Mutating a minibinder against an IS1223 protein

The starting design was a helical minibinder of 63 residues, modelled with its first two helices lying against a helix of the target, the uncharacterized 20.7 kDa protein of insertion element IS1223 from Lactobacillus johnsonii. All structures and binding changes described here were predicted by computer, not measured.

Target sequence: MTKYSTELKIEIVSKYLNHEDSIKGLAKQYNIHWTLIRRWVDKAKCQGLAALSVKHTKTTYSSDFKLNVVRYYLTHSIGVSKVAAKFNISDSQVYNWAKKFNEEGYAGLLPKQKGRPRKVPKKSKKTTKKLELSEKQKYEEKILKQEAELERLRVENLVLKKVAARYPRYPTNKKHN

Starting binder: MEFILELLDRLEEETPDPELMHRFADKFIELNRKYPYNTSKNESLMRKELIELIEEYRRRKSQ

The two are predicted to dock like this:
């Protein structure tokens, strides 16, 4: 539940956009930290005033959601902040989940309450396998890594095609190779 | 990989040079295979090598 009403956010952002006061002046007037007002202004400039009414329905994130964020980040050549804005989460969350995925694979995205484990170190029980997630989730992890590699190759091809189209070798009189 | 597209766009905006553009593309492909994962460390290493290539090329050209 947000601390400030949508109507208040719209009032404050509208005053800023109409050049009635600075962000810091509005922060003093309304007794709200200026970084929140900056965030609302940036969100409204990017997504319109209606975005200030976005409802926060989740304070913890499922592993499927985290995987979707990481998949989007790794399979699109865009920066962390744009992914964060698309999924309405913080830059730190995108970065942290991508890092955990890189270090631990899908297991790094499991919900915290999971438990812990007790697991115990038992790797010795590999038979029961913790498939932990394993079989289906191992396939999902493998697919995501392949999708990420395809995106890396797509960027290679994009760079090569752009250079070849704009700078074809025919008209150049330099020797290549 | 947003940084690669950013560098490429910047090279096109500044002063397109066909030889530099081909060298950039070839070097990027070499680096993309040398650093296969999208980590911030690998990105920093790739960015450093690409910038060094651009700067060295421009120094030789301005002599």
């Amino acid at each position: 539940m947000t601390k400030y009403s949508t109507e208040l956010k719209i009032e404050i952002v509208s005053k800023y956009l109409n050049h009635e006061d600075s962000i810091k002046g509005l922060a003093k007037q309304y007794n709200i930290h200026w970084t929140l007002i900056r965030r609302w202004v940036d969100k409204a400039k990017c997504q319109g005033l209606a975005a200030l009414s976005v409802k926060h329905t989740k304070t913890t994130y499922s592993s499927d959601f985290k995987l979707n964020v990481v998949r989007y980040y790794l399979t699109h050549s865009i920066g962390v902040s744009k992914v964060a804005a698309k999924f309405n989460i913080s830059d730190s969350q995108v970065y942290n989940w991508a890092k955990k995925f890189n270090e631990e694979g899908y297991a790094g995205l499991l919900p915290k309450q999971k438990g812990r484990p007790r697991k115990v170190p038992k790797k010795s029980k590999k038979t029961t396998k913790k498939l932990e997630l394993s079989e289906k989730q191992k396939y999902e992890e493998k697919i995501l890594k392949q999708e990420a590699e395809l995106e890396r190759l797509r960027v290679e091809n994009l760079v090569l095609k752009k250079v070849a189209a704009r700078y074809p070798r025919y008209p150049t009189n330099k020797k290549h190779n | 990989m947003e940084f690669i597209l950013e560098l490429l766009d910047r090279l096109e905006e500044e002063t397109p040079d066909p030889e530099l553009m081909h060298r950039f593309a070839d070097k990027f492909i070499e680096l993309n295979r040398k650093y296969p994962y999208n980590t911030s460390k690998n990105e920093s290493l790739m960015r450093k090598e690409l910038i060094e290539l651009i700067e060295e090329y421009r120094r030789r050209k301005s002599q």

The binder's Leu5, Leu8, Met21, Ala25, Phe28 and Ile29 covered a largely hydrophobic stretch of the target from Val155 to Tyr167. Around it, binder Glu2, Asp9 and Glu12 paired with the target's positive Lys82, Lys162 and Arg166, while binder Asn32 and the following loop hydrogen-bonded to target Arg152. Each variant was built on the best design so far, and its mutations were kept only if it came out ahead.

The first variant, P18M/M21D in the second helix, came out about level in the prediction. Met18 reached target Pro171, and Asp21 formed a salt bridge with target Arg166. The binder shifted, however, and its Asp9 and Glu12 lost their bridges to Lys162 and Arg166 respectively, so the new contacts may merely have replaced old ones.

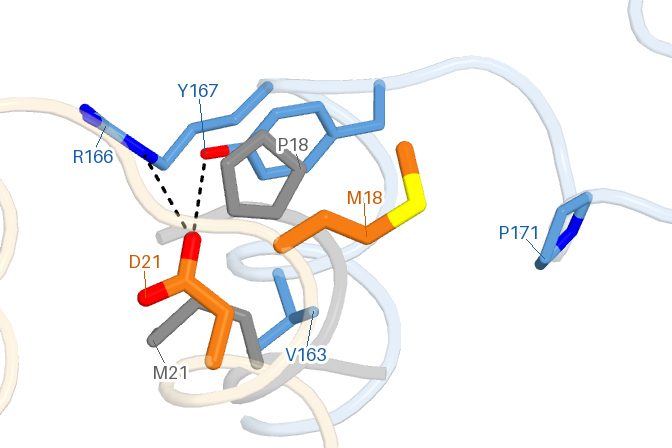
P18M/M21D near target Val163, Arg166, Tyr167 and Pro171, with old side chains gray, new ones orange and target residues blue. Each close-up shows one of several predicted models, with close polar atoms joined by dashes; the text counts only contacts that most of the models share.

E12N/P18F gave a predicted loss. In the first helix, neutral Asn12 hydrogen-bonded to target Tyr167 but gave up the glutamate's salt bridges to Lys162 and Arg166. Phe18 added contact with target Tyr170. The missing charge is a plausible cause, though neither mutation was tested alone.

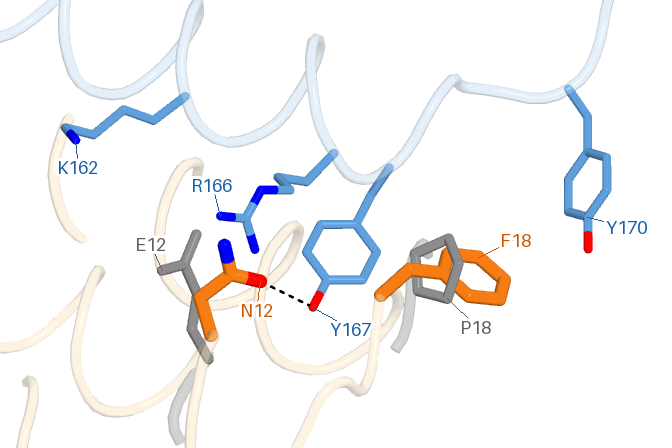
E12N/P18F beside target Lys162, Arg166, Tyr167 and Tyr170.

N32A/P36D, in the second helix and the loop beyond, also came out behind. Asn32 had hydrogen-bonded to target Arg152 and Glu156, which an alanine side chain cannot do, and the backbone of Pro36 had bonded to Arg152. The variant could not be placed reliably, leaving its own contacts unknown.

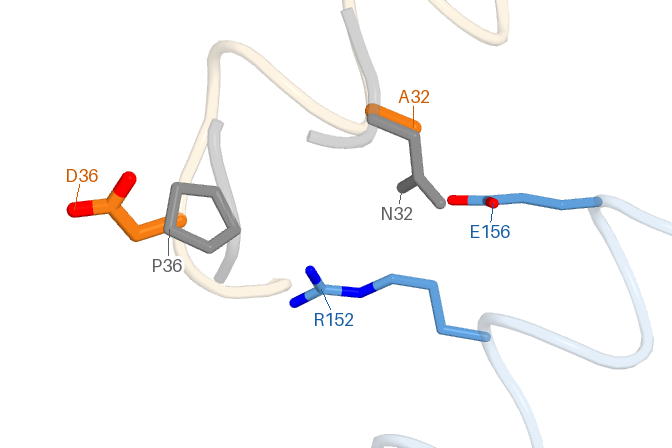
N32A/P36D with target Arg152 and Glu156.

With I29L/P36G, the prediction hardly moved. Leu29 stayed against target Leu160 while leaving Glu156, and Gly36 preserved the hydrogen bond to target Arg152. A bond made through the backbone can survive the removal of a side chain, as this one did.

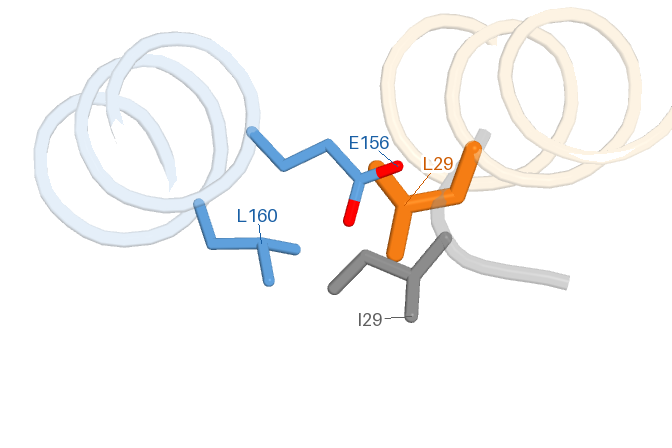
I29L next to target Glu156 and Leu160.

E12D/L31F brought no clear predicted change. The shorter Asp12 no longer paired with target Lys162, but it held Arg166 and gained a hydrogen bond to Tyr167. Position 31, in the second helix, made no lasting contact with either side chain.

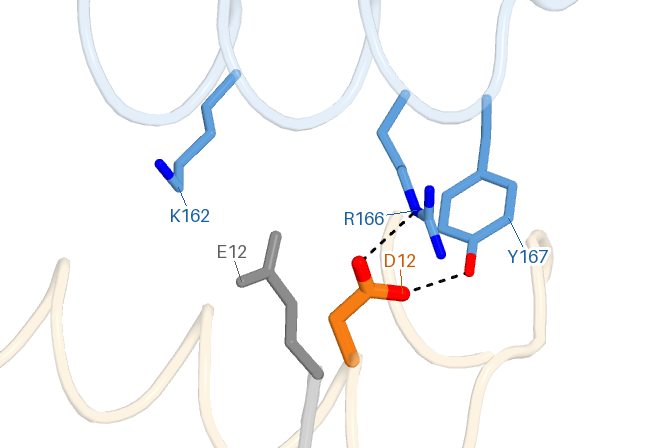
E12D among target Lys162, Arg166 and Tyr167.

M1Y/P16M fell far behind the starting design in the prediction. Met1, at the binder's tip, had rested on target Val155, and Pro16, between the first two helices, on target Tyr167. No dependable arrangement emerged for the variant, so the contacts cannot explain the size of the loss.

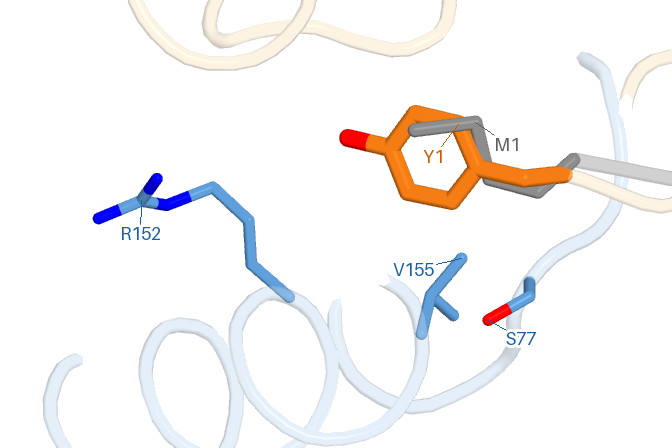
M1Y near target Ser77, Arg152 and Val155, with the old binder overlaid on the new pose.

T39H/N42Y, in the loop after the second helix, produced a predicted gain. Thr39 had only grazed target Asn102, whereas His39 lay against target Tyr73 and hydrogen-bonded to the backbones of Tyr73 and Ile78. Position 42 had no stable contact before or after. Anchoring the loop on a second part of the target may have helped, although the pair shared the credit. This became the best design so far.

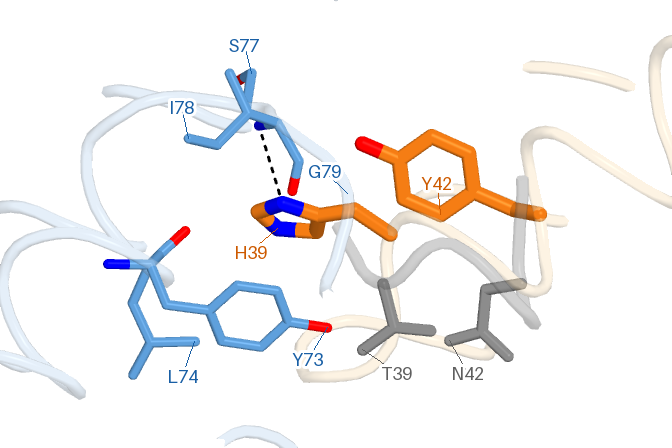
T39H/N42Y near target Tyr73, Ser77 and Ile78, with the old binder overlaid on the new pose.

On that background, P16G/N32R came out ahead in the prediction and was carried forward too. Gly16, like the proline, just brushed target Tyr167. Arg32 exchanged the asparagine's hydrogen bond to the backbone of target Arg152 for close contact with Arg152 and Val155. Arginine's long hydrocarbon stem may have suited that surface, or glycine's flexibility may have let the helices settle.

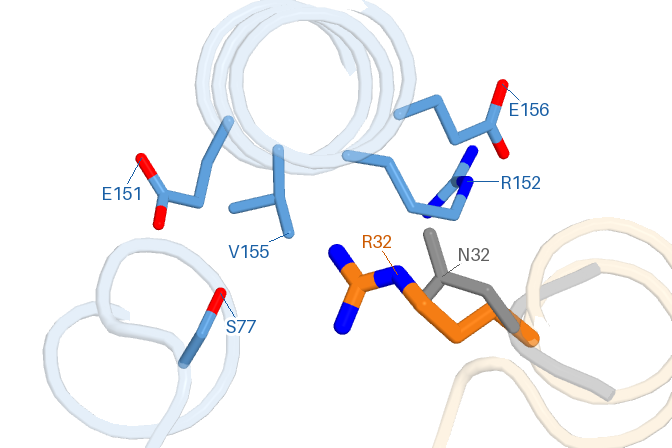
N32R beside target Arg152, Val155 and Glu156.

E2D/R33K led to a predicted loss, although both mutations conserved charge. Like the glutamate, Asp2 paired with target Arg154 while sitting near the negative Glu151, and Lys33 only skimmed target Arg152. Elsewhere, binder Ile29 left Leu160 and binder Arg32 left Arg152, which may have mattered more than the local changes.

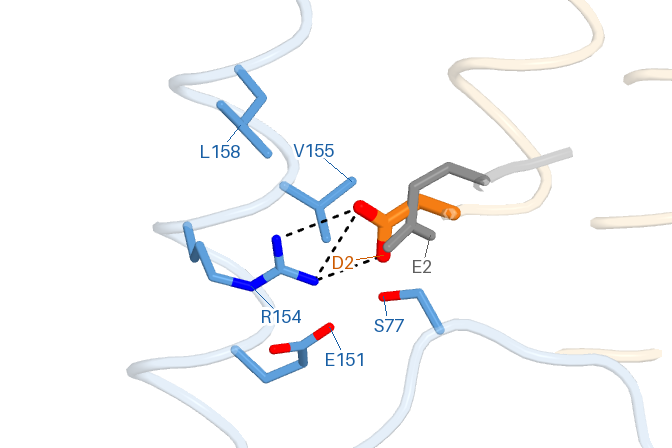
E2D with target Ser77, Glu151 and Arg154.

H22W/F28L, both in the second helix, finished behind in the prediction. Trp22 kept much of the histidine's contact and added target Ala164. Leu28 touched target Glu156 but not Val155 and Val159, which the phenylalanine ring had covered. Uncovering those hydrophobic side chains offers a likely explanation, though the tryptophan could have contributed.

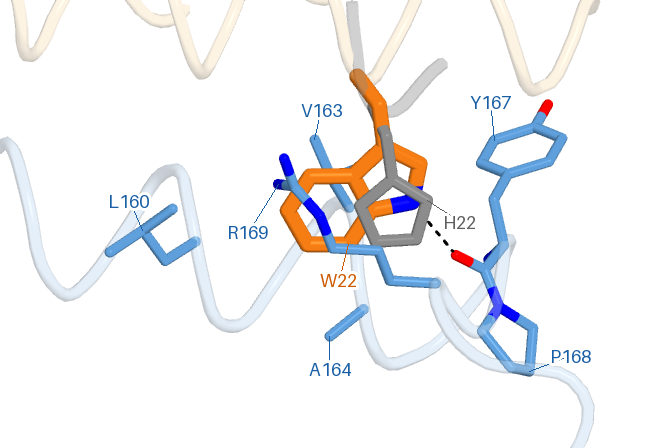
H22W against target Val163, Ala164, Tyr167 and Arg169.

In the first helix, L5Y/D9Q was a predicted loss. Tyr5 sat more fully on the target than the leucine had, meeting Leu158 and Val159, but neutral Gln9 lost the salt bridge to target Lys162. Contacts also disappeared at binder Leu8, Asn38 and His39, so a closer fit at one spot may have cost more elsewhere.

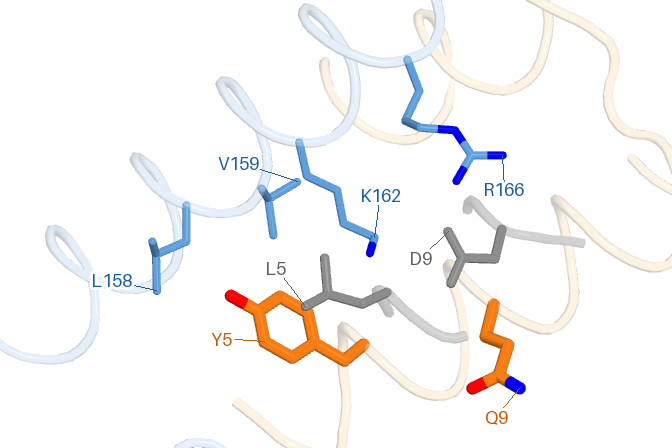
L5Y/D9Q along target Leu158, Val159 and Lys162.

E12W/G16E roughly tied with the best design so far in the prediction. Trp12 still leaned on target Tyr167, without the glutamate's hydrogen bond to it or the bridge to Arg166, and Glu16 found no steady partner. New contacts from binder Met1 and Leu5 may have compensated. An acid at position 12 was evidently dispensable here.

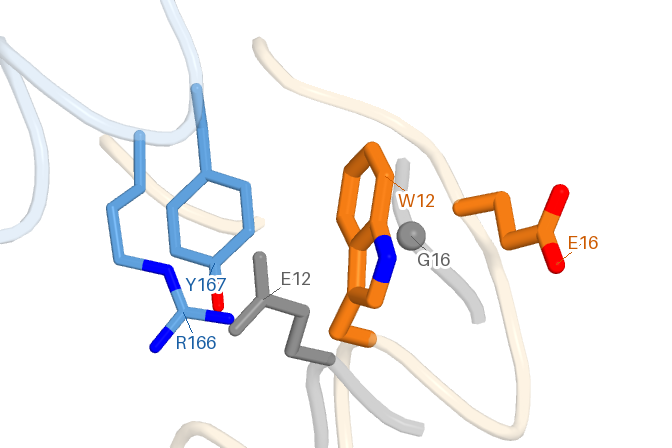
E12W/G16E near target Arg166 and Tyr167.

The loop mutations Y37R/H39G yielded neither a predicted gain nor a loss. Tyr37 had lain on target Tyr95, Lys99 and Asn102, while Arg37 turned to target Lys145 and Ala148. Gly39 gave up the histidine's hold on Tyr73 and Ile78. The binder shifted and its Phe3 met target Ser77 and Ile78, perhaps balancing the exchange.

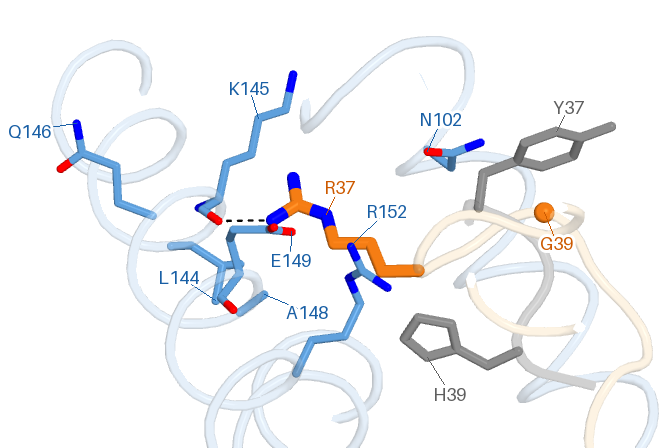
Y37R/H39G near target Asn102, Lys145 and Ala148, with the old binder overlaid on the new pose.

G16P/H39S likewise left the prediction about even. The restored Pro16 remained at the fringe of target Tyr167, and Ser39 stayed on target Tyr73 while bonding to the backbone of Val80 instead of Ile78. This hinted that Arg32 mattered more than Gly16 in their earlier gain, though the change at position 39 clouded the comparison.

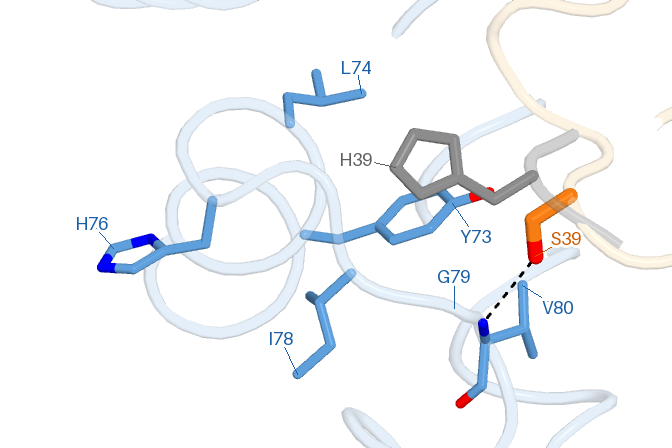
H39S beside target Tyr73, Ile78 and Val80.

S40F/K41P, in the loop before the third helix, came out ahead in the prediction. Ser40 had scarcely reached target Val80 and Lys41 had had no regular partner, but Phe40 and Pro41 both settled on target Tyr95. The binder moved, bringing its Phe3 to target Ser77 and Gly79 and taking His39 off Tyr73. Phenylalanine and proline rings both fit well against tyrosine, and proline also stiffens a loop, so either could have helped. Both entered the best design so far.

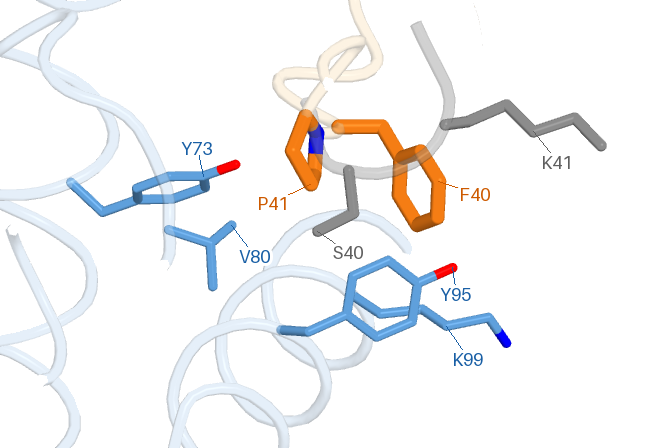
S40F/K41P near target Tyr73, Val80 and Tyr95, with the old binder overlaid on the new pose.

At the binder's amino terminus, E2S/F3S brought a predicted loss. Ser2 hydrogen-bonded to target Ser77 but lacked the glutamate's bridge to Arg154, and Ser3 made only glancing contact where the phenylalanine had covered target Ile78 and Gly79. Small polar side chains apparently could not replace the charge and ring together.

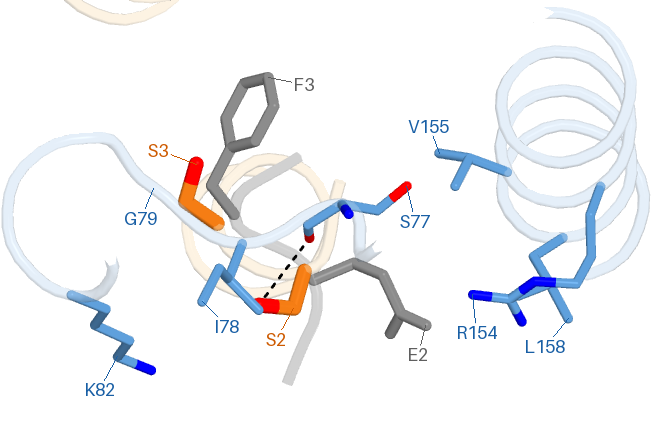
E2S/F3S with target Ser77, Ile78, Gly79 and Arg154.

N38W/P41M ended up behind in the prediction. Despite its size, Trp38 merely traded the asparagine's faint contact with target Asn102 for one with Arg152. Met41 left target Tyr95 and hardly reached Tyr73, consistent with proline being useful at this point in the loop.

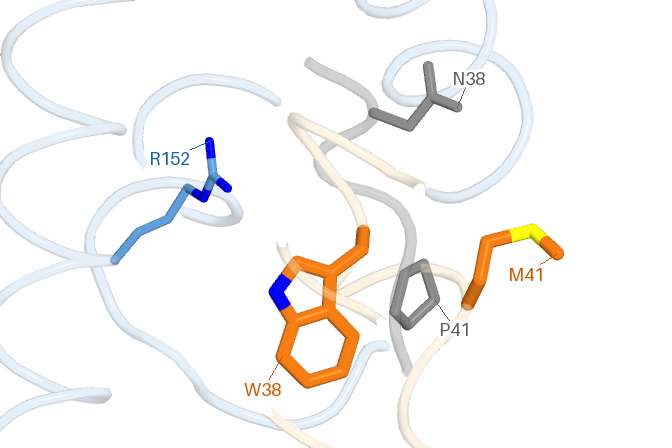
N38W/P41M and target Arg152, with the old binder overlaid on the new pose.

For E2Q/D9W, the result was a predicted loss. Gln2 lost the salt bridge to target Arg154 and kept only light contacts, while Trp9 lost the bridge to target Lys162 and found nothing lasting in its place. Removing both acids probably made the binder a poorer match for these positive residues.

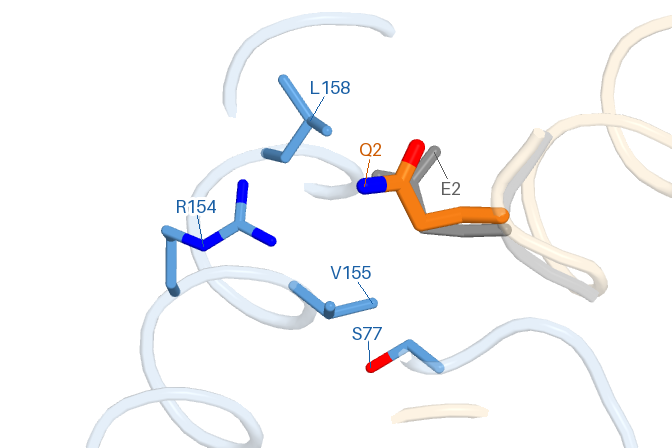
E2Q among target Ser77, Arg154, Val155 and Leu158.

The best design overall combined T39H/N42Y, P16G/N32R and S40F/K41P. It came out far ahead of the start in the prediction, and its interface was modelled with moderate confidence.

Final binder: MEFILELLDRLEEETGDPELMHRFADKFIELRRKYPYNHFPYESLMRKELIELIEEYRRRKSQ

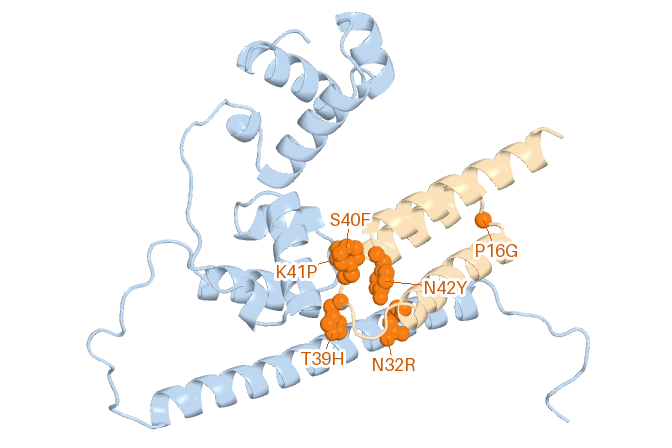
The final complex, with the target pale blue, the binder pale orange and side chains that differ from the start as orange spheres.

Against this target, the predictions favored a binder that covered the helix from Val155 to Tyr167 with hydrophobic side chains, here Ile4, Leu5, Leu8, Ala25, Phe28 and Ile29, with His22 beside target Val163 and Arg169. Acids lined the rim: binder Glu2, Glu6, Asp9, Glu12 and Asp26 paired with target Arg154, Lys82, Lys162, Arg166 and Arg169 respectively. Binder Arg32 supplied the opposite charge for target Glu149 and Glu156, despite lying near Arg152.

The predictions also favored rings that reached beyond that helix, with binder Phe3 on target Ile78 and Gly79, and binder Phe40 and Pro41 on target Tyr95. Positions 12 and 39 tolerated quite different side chains in some variants. The changes to avoid were shrinking Phe3 or Phe28, replacing Glu2, Asp9 or Pro41, and adding bulk that found no surface to rest on. Because the mutations came in pairs, these preferences for individual positions remain inferences.